# Mutating a helical minibinder against a bacterial N-acetyltransferase

The target was a bacterial N-acetyltransferase, possibly one domain of it: MDKHDEPIVYLTRVDIDQEELQRLFEAARGRRKVDFRPVLERSFTWVTAHARDQLVGFVNVAWDGGVHFFLLDTTVHPGWQRRGIGTRLVRNALDACRGAGEWIHVDFEPELTSFYHRAGFGPVAAAAIARIQ

The starting design was a 65-residue minibinder: RISLADLSENLVFNSEIIERKYEDMQRNPGGIDSESAMRELIEDLEDFSGLFEMFIRALEKAARQ

The two are predicted to dock like this:
Amino acid sequence: MDKHDEPIVYLTRVDIDQEELQRLFEAARGRRKVDFRPVLERSFTWVTAHARDQLVGFVNVAWDGGVHFFLLDTTVHPGWQRRGIGTRLVRNALDACRGAGEWIHVDFEPELTSFYHRAGFGPVAAAAIARIQ
Amino acid sequence: RISLADLSENLVFNSEIIERKYEDMQRNPGGIDSESAMRELIEDLEDFSGLFEMFIRALEKAARQ
Repeated sequence: MDKHDEPIVYLTRVDIDQEELQRLFEAARGRRKVDFRPVLERSFTWVTAHARDQLVGFVNVAWDGGVHFFLLDTTVHPGWQRRGIGTRLVRNALDACRGAGEWIHVDFEPELTSFYHRAGFGPVAAAAIARIQ
Repeated sequence: RISLADLSENLVFNSEIIERKYEDMQRNPGGIDSESAMRELIEDLEDFSGLFEMFIRALEKAARQ
């Protein structure tokens, strides 16, 4: 059996071990992030991807408490990339937001434009960011 | 580590998403591509099957204790 035939299970709002999540961030991005427990307490939802007992993907949905949502921290373990997991994470996140608000926002490196377009995100006239430190 | 409660809630949640997508597909011909909509629904059902299997295994493990 090909190891790449392992079924991937996507879960919404499950309790995530902080250390396991941080190991995913470190594997995928080269560094750990700040403690995510307070982040997830404020989040509208999040989606995890699991290969058996291994956390292999994560995405977070922040919100303003109203109708605006922000898709953040889409992360796929490097050993599991290019299998559509990122697309499925985002689709599950969008499904979880359906009917709850009006807009969900994402920012991304230009190389990911077609990825997010396939996920249903359209262009805006302009967007900008500023460093706050 | 994933609790039976979390798995149970996810089963309900995913079934509701699947039902809503099926209803949307039937209600509105303005979708982008009906073949694409059907394929997405099939993928969601496949995901649901995997989630269902995970729940069964978790129940089996709990029953042995």

All structures and binding changes here were computed, not observed in an experiment.

The binder laid two helices across a target strand (V9 to T12), the following loop, and a helical face carrying R88, R91 and D95. Binder I2, L7 and N10 gathered around target L11, while the acidic side of helix 2 faced the target's arginines. Each step mutated the best design so far, called the template.

## Step 1

Given I to N at position 2 and N to W at position 10, the variant was expected to bind far more weakly than the template. No reliable pose emerged. Both original residues had rested against target L11, and binder N10 had hydrogen-bonded to the backbone of target T12, where tryptophan may not fit.

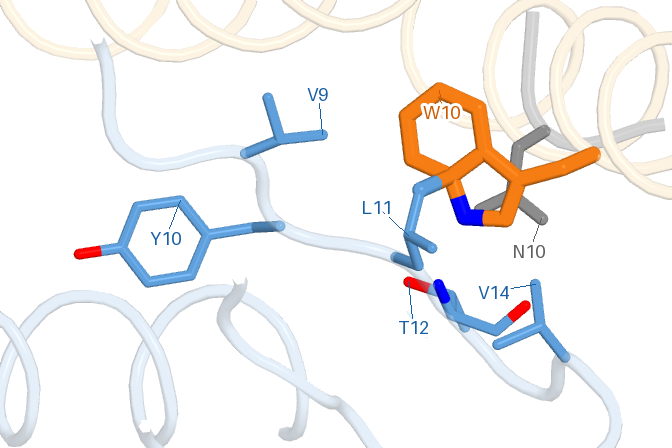
N to W at position 10 near target L11 and T12, with the old side chain gray, the new one orange and target residues blue. The close-ups each come from a single predicted structure, whose polar contacts are dashed; the text follows the consensus of the predictions, so the two can differ.

## Step 2

The variant with E to D at position 40, L to V at 51 and E to K at 60 showed better predicted binding and became the template. In helix 2, the shorter D40 formed a salt bridge with target R91 and no longer crowded the like charge of target D95. Binder V51 shifted from target V9 to L11, while position 60 stayed clear of the interface.

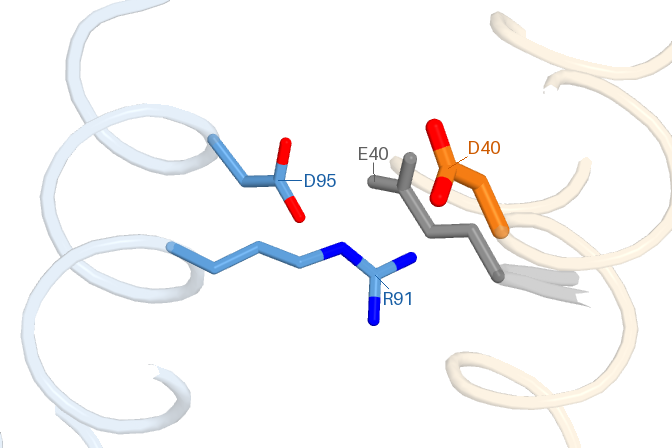
E to D at position 40, with target R91 and D95.

## Step 3

N to Y at position 10 with E to N at 43 was a large predicted loss for binding. The binder could not be placed with confidence. A ring again replaced the amide at the target strand, and neutral N43 could not supply the salt bridges to target R88 and R91.

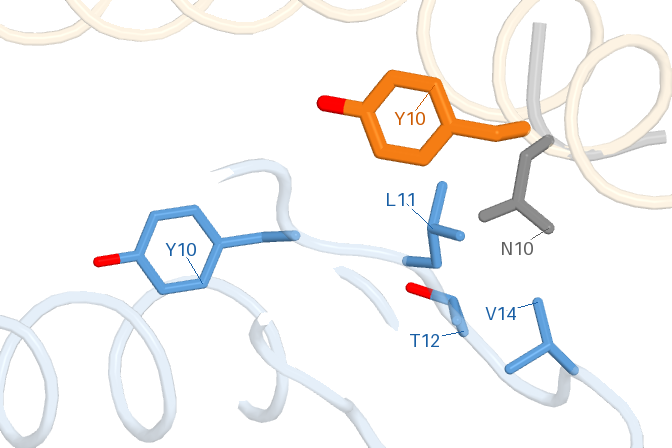
N to Y at position 10, with target Y10, L11, T12 and V14.

## Step 4

R to V at position 1, L to Y at 7 and M to I at 54 gave a binder predicted to bind more weakly than the template. Position 1 remained free, and binder Y7 and I54 still met target L11 and V9. Binder I2 lost target H50, perhaps displaced by the bulkier tyrosine.

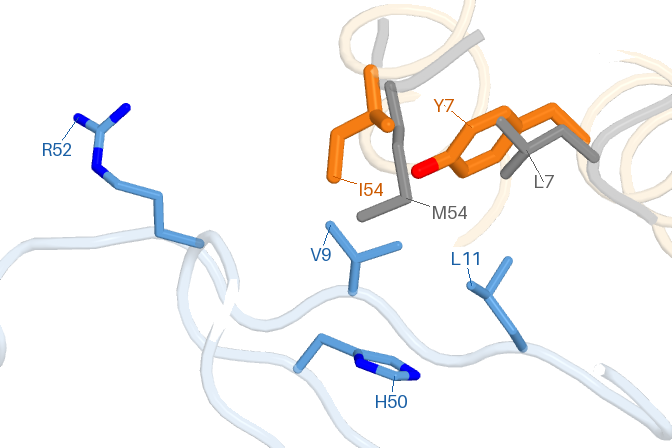
Mutations to I54 and Y7, with target V9, L11, H50 and R52.

## Step 5

For R to N at position 1, D to W at 6 and N to L at 10, the model expected binding to fall sharply. It found no dependable pose. Binder D6 and N10 had hydrogen-bonded to the target backbone at D15 and T12, and greasy replacements suit such polar partners poorly.

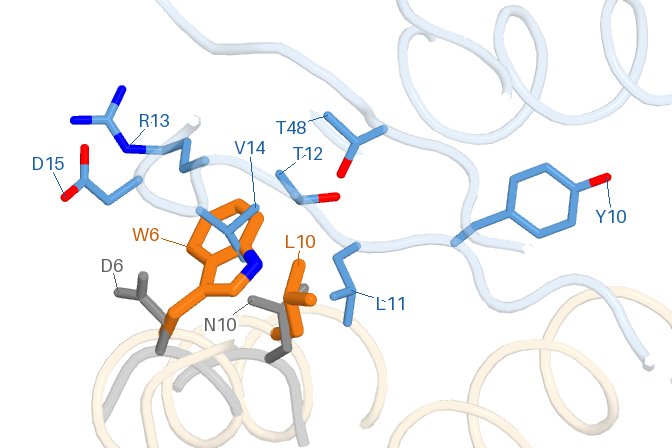
Mutations to L10 and W6, laid onto the template's pose beside target L11, T12, V14 and D15.

## Step 6

With E to R at position 9, F to Q at 13 and G to A at 50, the predicted grip tightened, and this variant became the template. In helix 1, R9 reached the backbone of target T12 and R13, which E9 had left untouched. Binder Q13 traded phenylalanine's packing on target T12 and A96 for a hydrogen bond to T12, and binder N10 added another. Binder A50 only grazed the target. The richer polar network plausibly explained the gain.

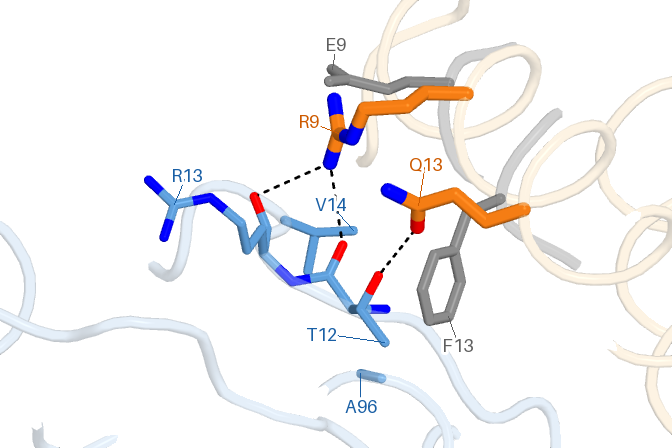
Mutations to Q13 and R9, with target T12, R13, V14 and A96.

## Step 7

Given N to G at position 10 and D to H at 44, the variant was expected to fall far short of the template. Binder H44 replaced a repulsion from target D95 with a hydrogen bond. However, G10 lost both bonds to target T12, and binder D6, L7 and R9 lost contacts too, suggesting that asparagine had braced this stretch.

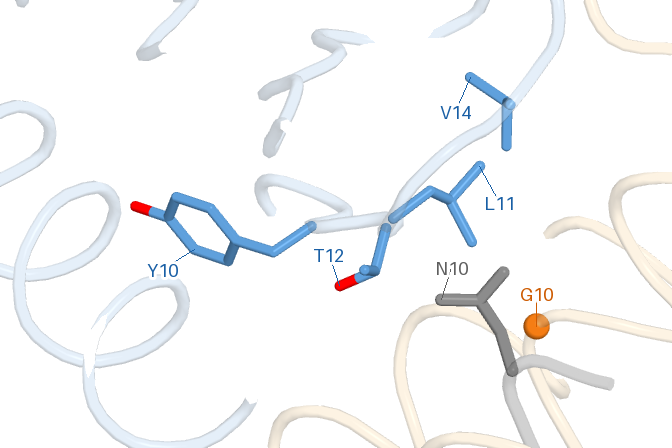
N to G at position 10, with target Y10, L11, T12 and V14.

## Step 8

The variant with D to E at position 6 and E to L at 43 showed essentially unchanged predicted binding and was not kept. Binder E6 preserved the contacts with target V14 and D15. Binder L43 gave up salt bridges but lay against target R88 and R91, while binder D47 gained a hydrogen bond to target N92.

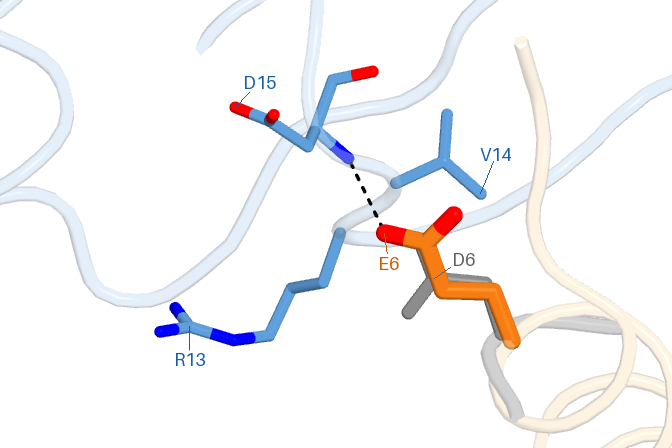
D to E at position 6, with target R13, V14 and D15.

## Step 9

Q to N at position 13 with K to P at 21 was a predicted loss for binding. The shorter amide no longer reached target T12. Proline removed the salt bridge to target D95 and may also have strained helix 1.

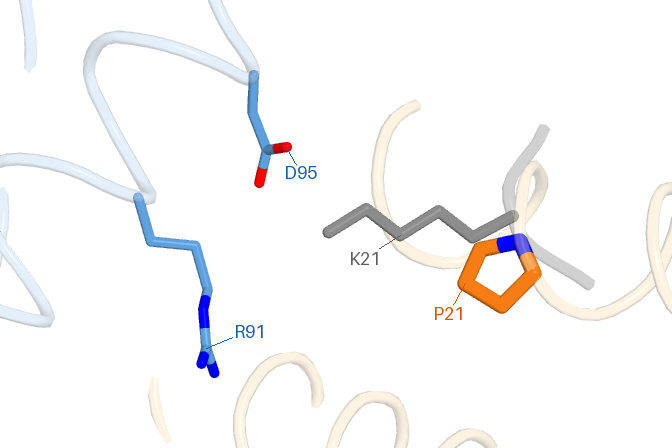
K to P at position 21, with target R91 and D95.

## Step 10

R to G at position 9, I to L at 17 and A to V at 50 produced a weaker predicted binder. Binder L17 still touched target D95, and V50 gained packing against target P7 and V9. That apparently could not offset the hydrogen bonds lost from binder positions 9, 10 and 13.

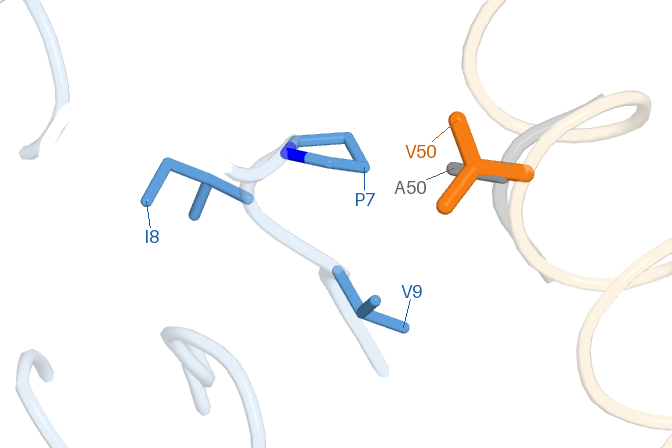
A to V at position 50, with target P7, I8 and V9.

## Step 11

For E to L at position 43 and D to S at 44, the model expected binding to rise, and the pair was carried forward. Binder L43 again lay along target R88 and R91, and binder D47 again bonded to target N92. Serine removed a negative charge beside target D95. Since L43 had appeared in the neutral step 8, that relief probably helped, though S44 was never tested alone.

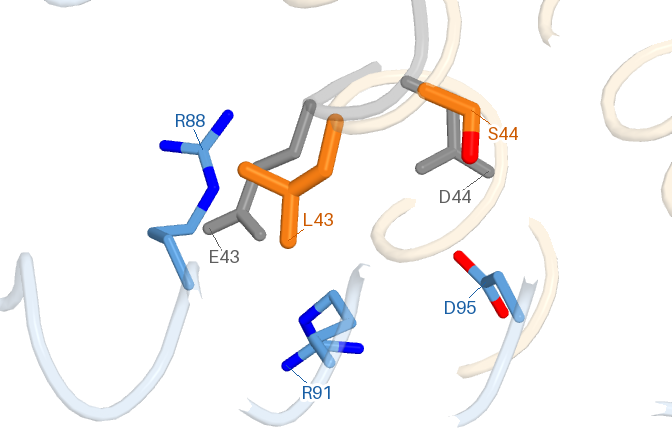
Mutations to L43 and S44, with target R88, R91 and D95.

## Step 12

With M to L at position 25, S to A at 36 and L to V at 45, the predicted grip neither tightened nor loosened. None of these positions held a steady target contact before or after, and the template stayed.

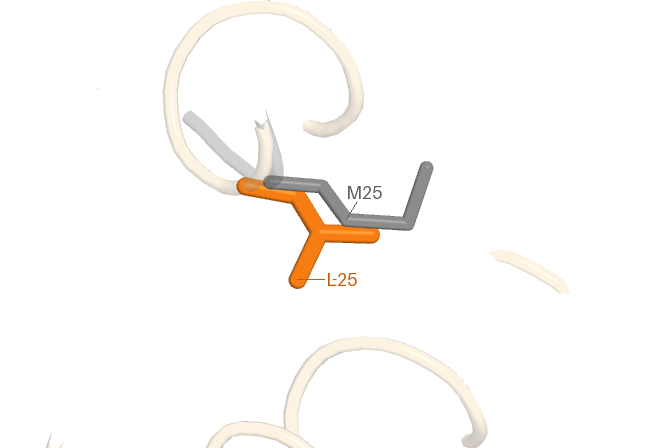
M to L at position 25, with no target residue near enough to draw.

## Step 13

Given V to A at position 12 and A to K at 37, the variant was expected to roughly equal the template, which was retained. Both positions remained out of contact, which probably explained their tolerance.

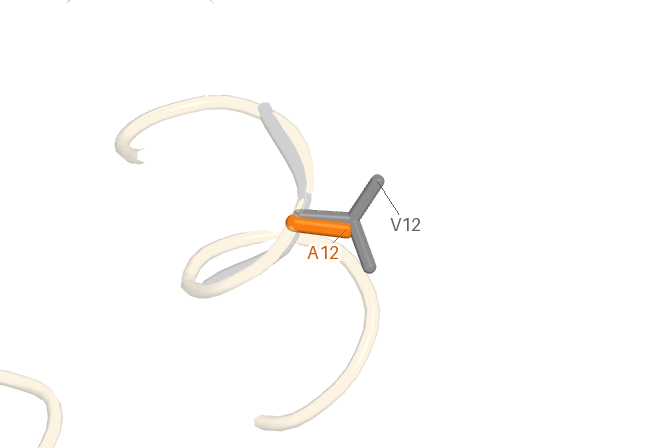
V to A at position 12, with no target residue close by.

## Step 14

The variant with D to Q at position 6, I to V at 17 and L to E at 43 showed poorer predicted binding. Binder Q6 bonded to target D15 itself rather than its backbone, and V17 still met target D95. Binder E43 regained its salt bridges, but D40 lost its own to target R91, perhaps through competition. Binder I2 and R9 also shed contacts.

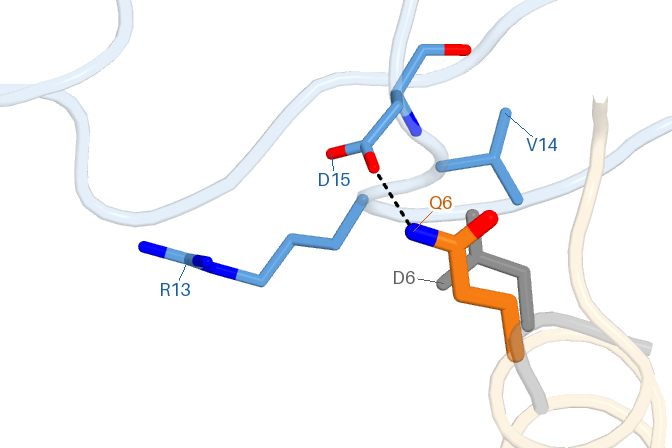
D to Q at position 6, with target R13, V14 and D15.

## Step 15

I to V at position 18, E to R at 19 and M to L at 25 were together predicted to be binding-neutral and were not adopted. All lay off the interface, where even a charge reversal was tolerated.

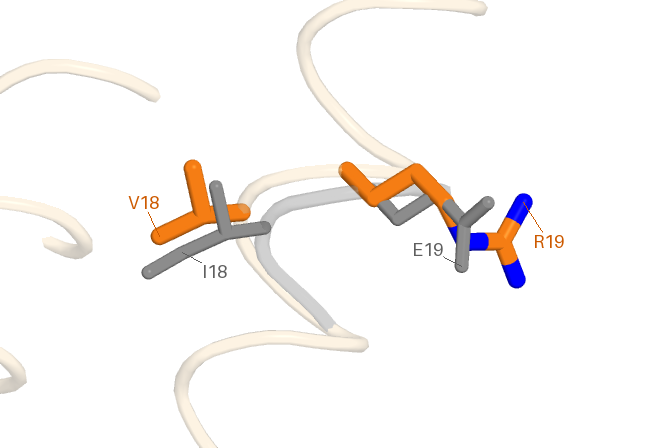
Mutations to V18 and R19, with no target residue within drawing range.

## Step 16

I to F at position 2, R to A at 20 and D to Y at 47 gave a binder modelled as weaker than the template. Binder F2 added target V14, and Y47 spread over target Y10, R88 and N92. The likely cost was polar: position 47 lost its salt bridge to target R88 and bond to N92, and position 20 its bond to target D95's backbone.

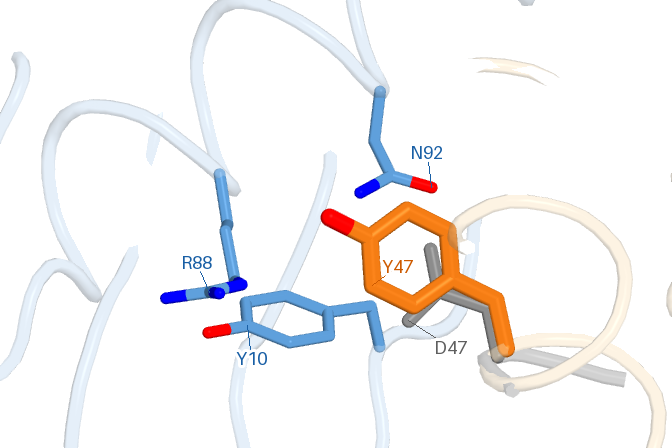
D to Y at position 47, with target Y10, R88 and N92.

## Step 17

For D to L at position 6, I to Y at 17 and M to Y at 54, the model expected binding to fall. The tyrosines kept the earlier packing, with Y17 adding target A96. Binder L6 stayed on target V14 but lost the backbone bond to D15, and binder R9 lost its backbone bonds too.

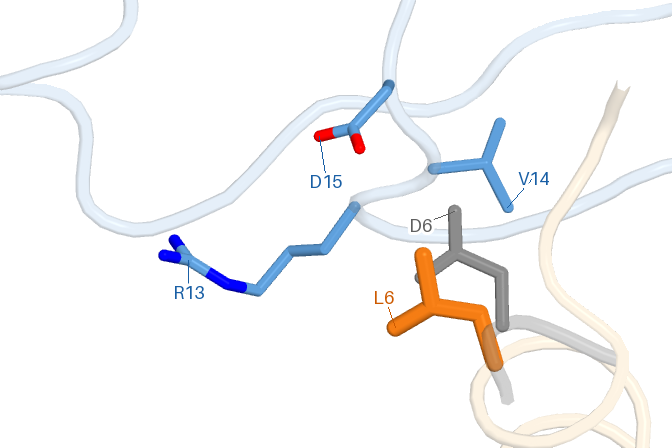
D to L at position 6, with target R13, V14 and D15.

## Step 18

With I to V at position 2, N to H at 10 and R to T at 20, the predicted grip loosened greatly. Binder V2 lost target H50, T20 merely brushed target R98, and binder Q13 let go of target T12. Binder H10 still bonded to the target backbone, so the contacts did not fully explain so large a drop.

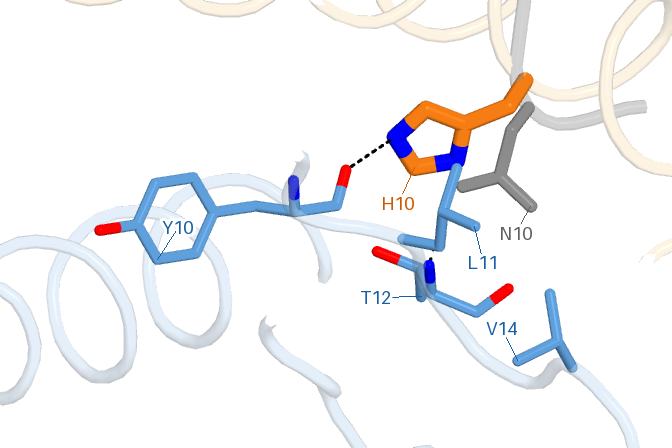
N to H at position 10, with target Y10, L11, T12 and V14.

## What the target wants

The best design came from step 11 and included the mutations of steps 2 and 6. It had a confident modelled interface and was predicted to bind far better than the start: RISLADLSRNLVQNSEIIERKYEDMQRNPGGIDSESAMRDLILSLEDFSAVFEMFIRALKKAARQ

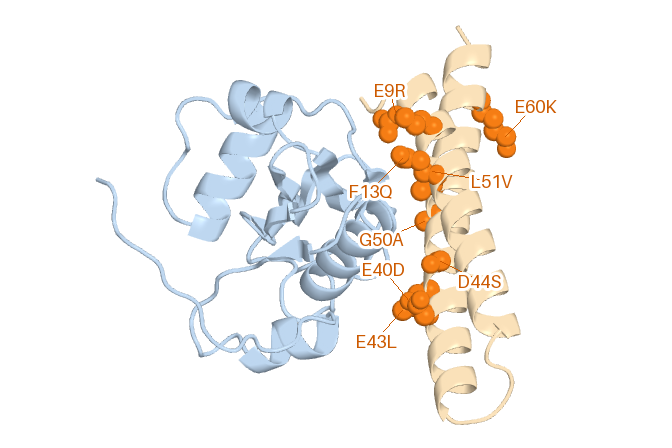
The final complex, with the target pale blue, the binder pale orange and side chains changed from the start as orange spheres.

The predictions favored hydrogen bonds from binder D6, R9, N10 and Q13 to the target's T12 to D15 stretch. Asparagine at position 10 stood out: every variant replacing it fared far worse, although each carried other mutations. Around target V9, L11 and H50, they favored modest nonpolar side chains, namely binder I2, L7, A50, V51 and M54.

On the target's helical face, they favored binder D40 and D47 against R91 and R88, with L43 lying along those arginines. Near target D95, they favored binder I17, R20 and K21, with a small neutral residue at 44.

The predictions argued against proline in helix 1, an acid at 44, and trading hydrogen bonds for extra bulk. Mutations confined to positions off the interface made little predicted difference.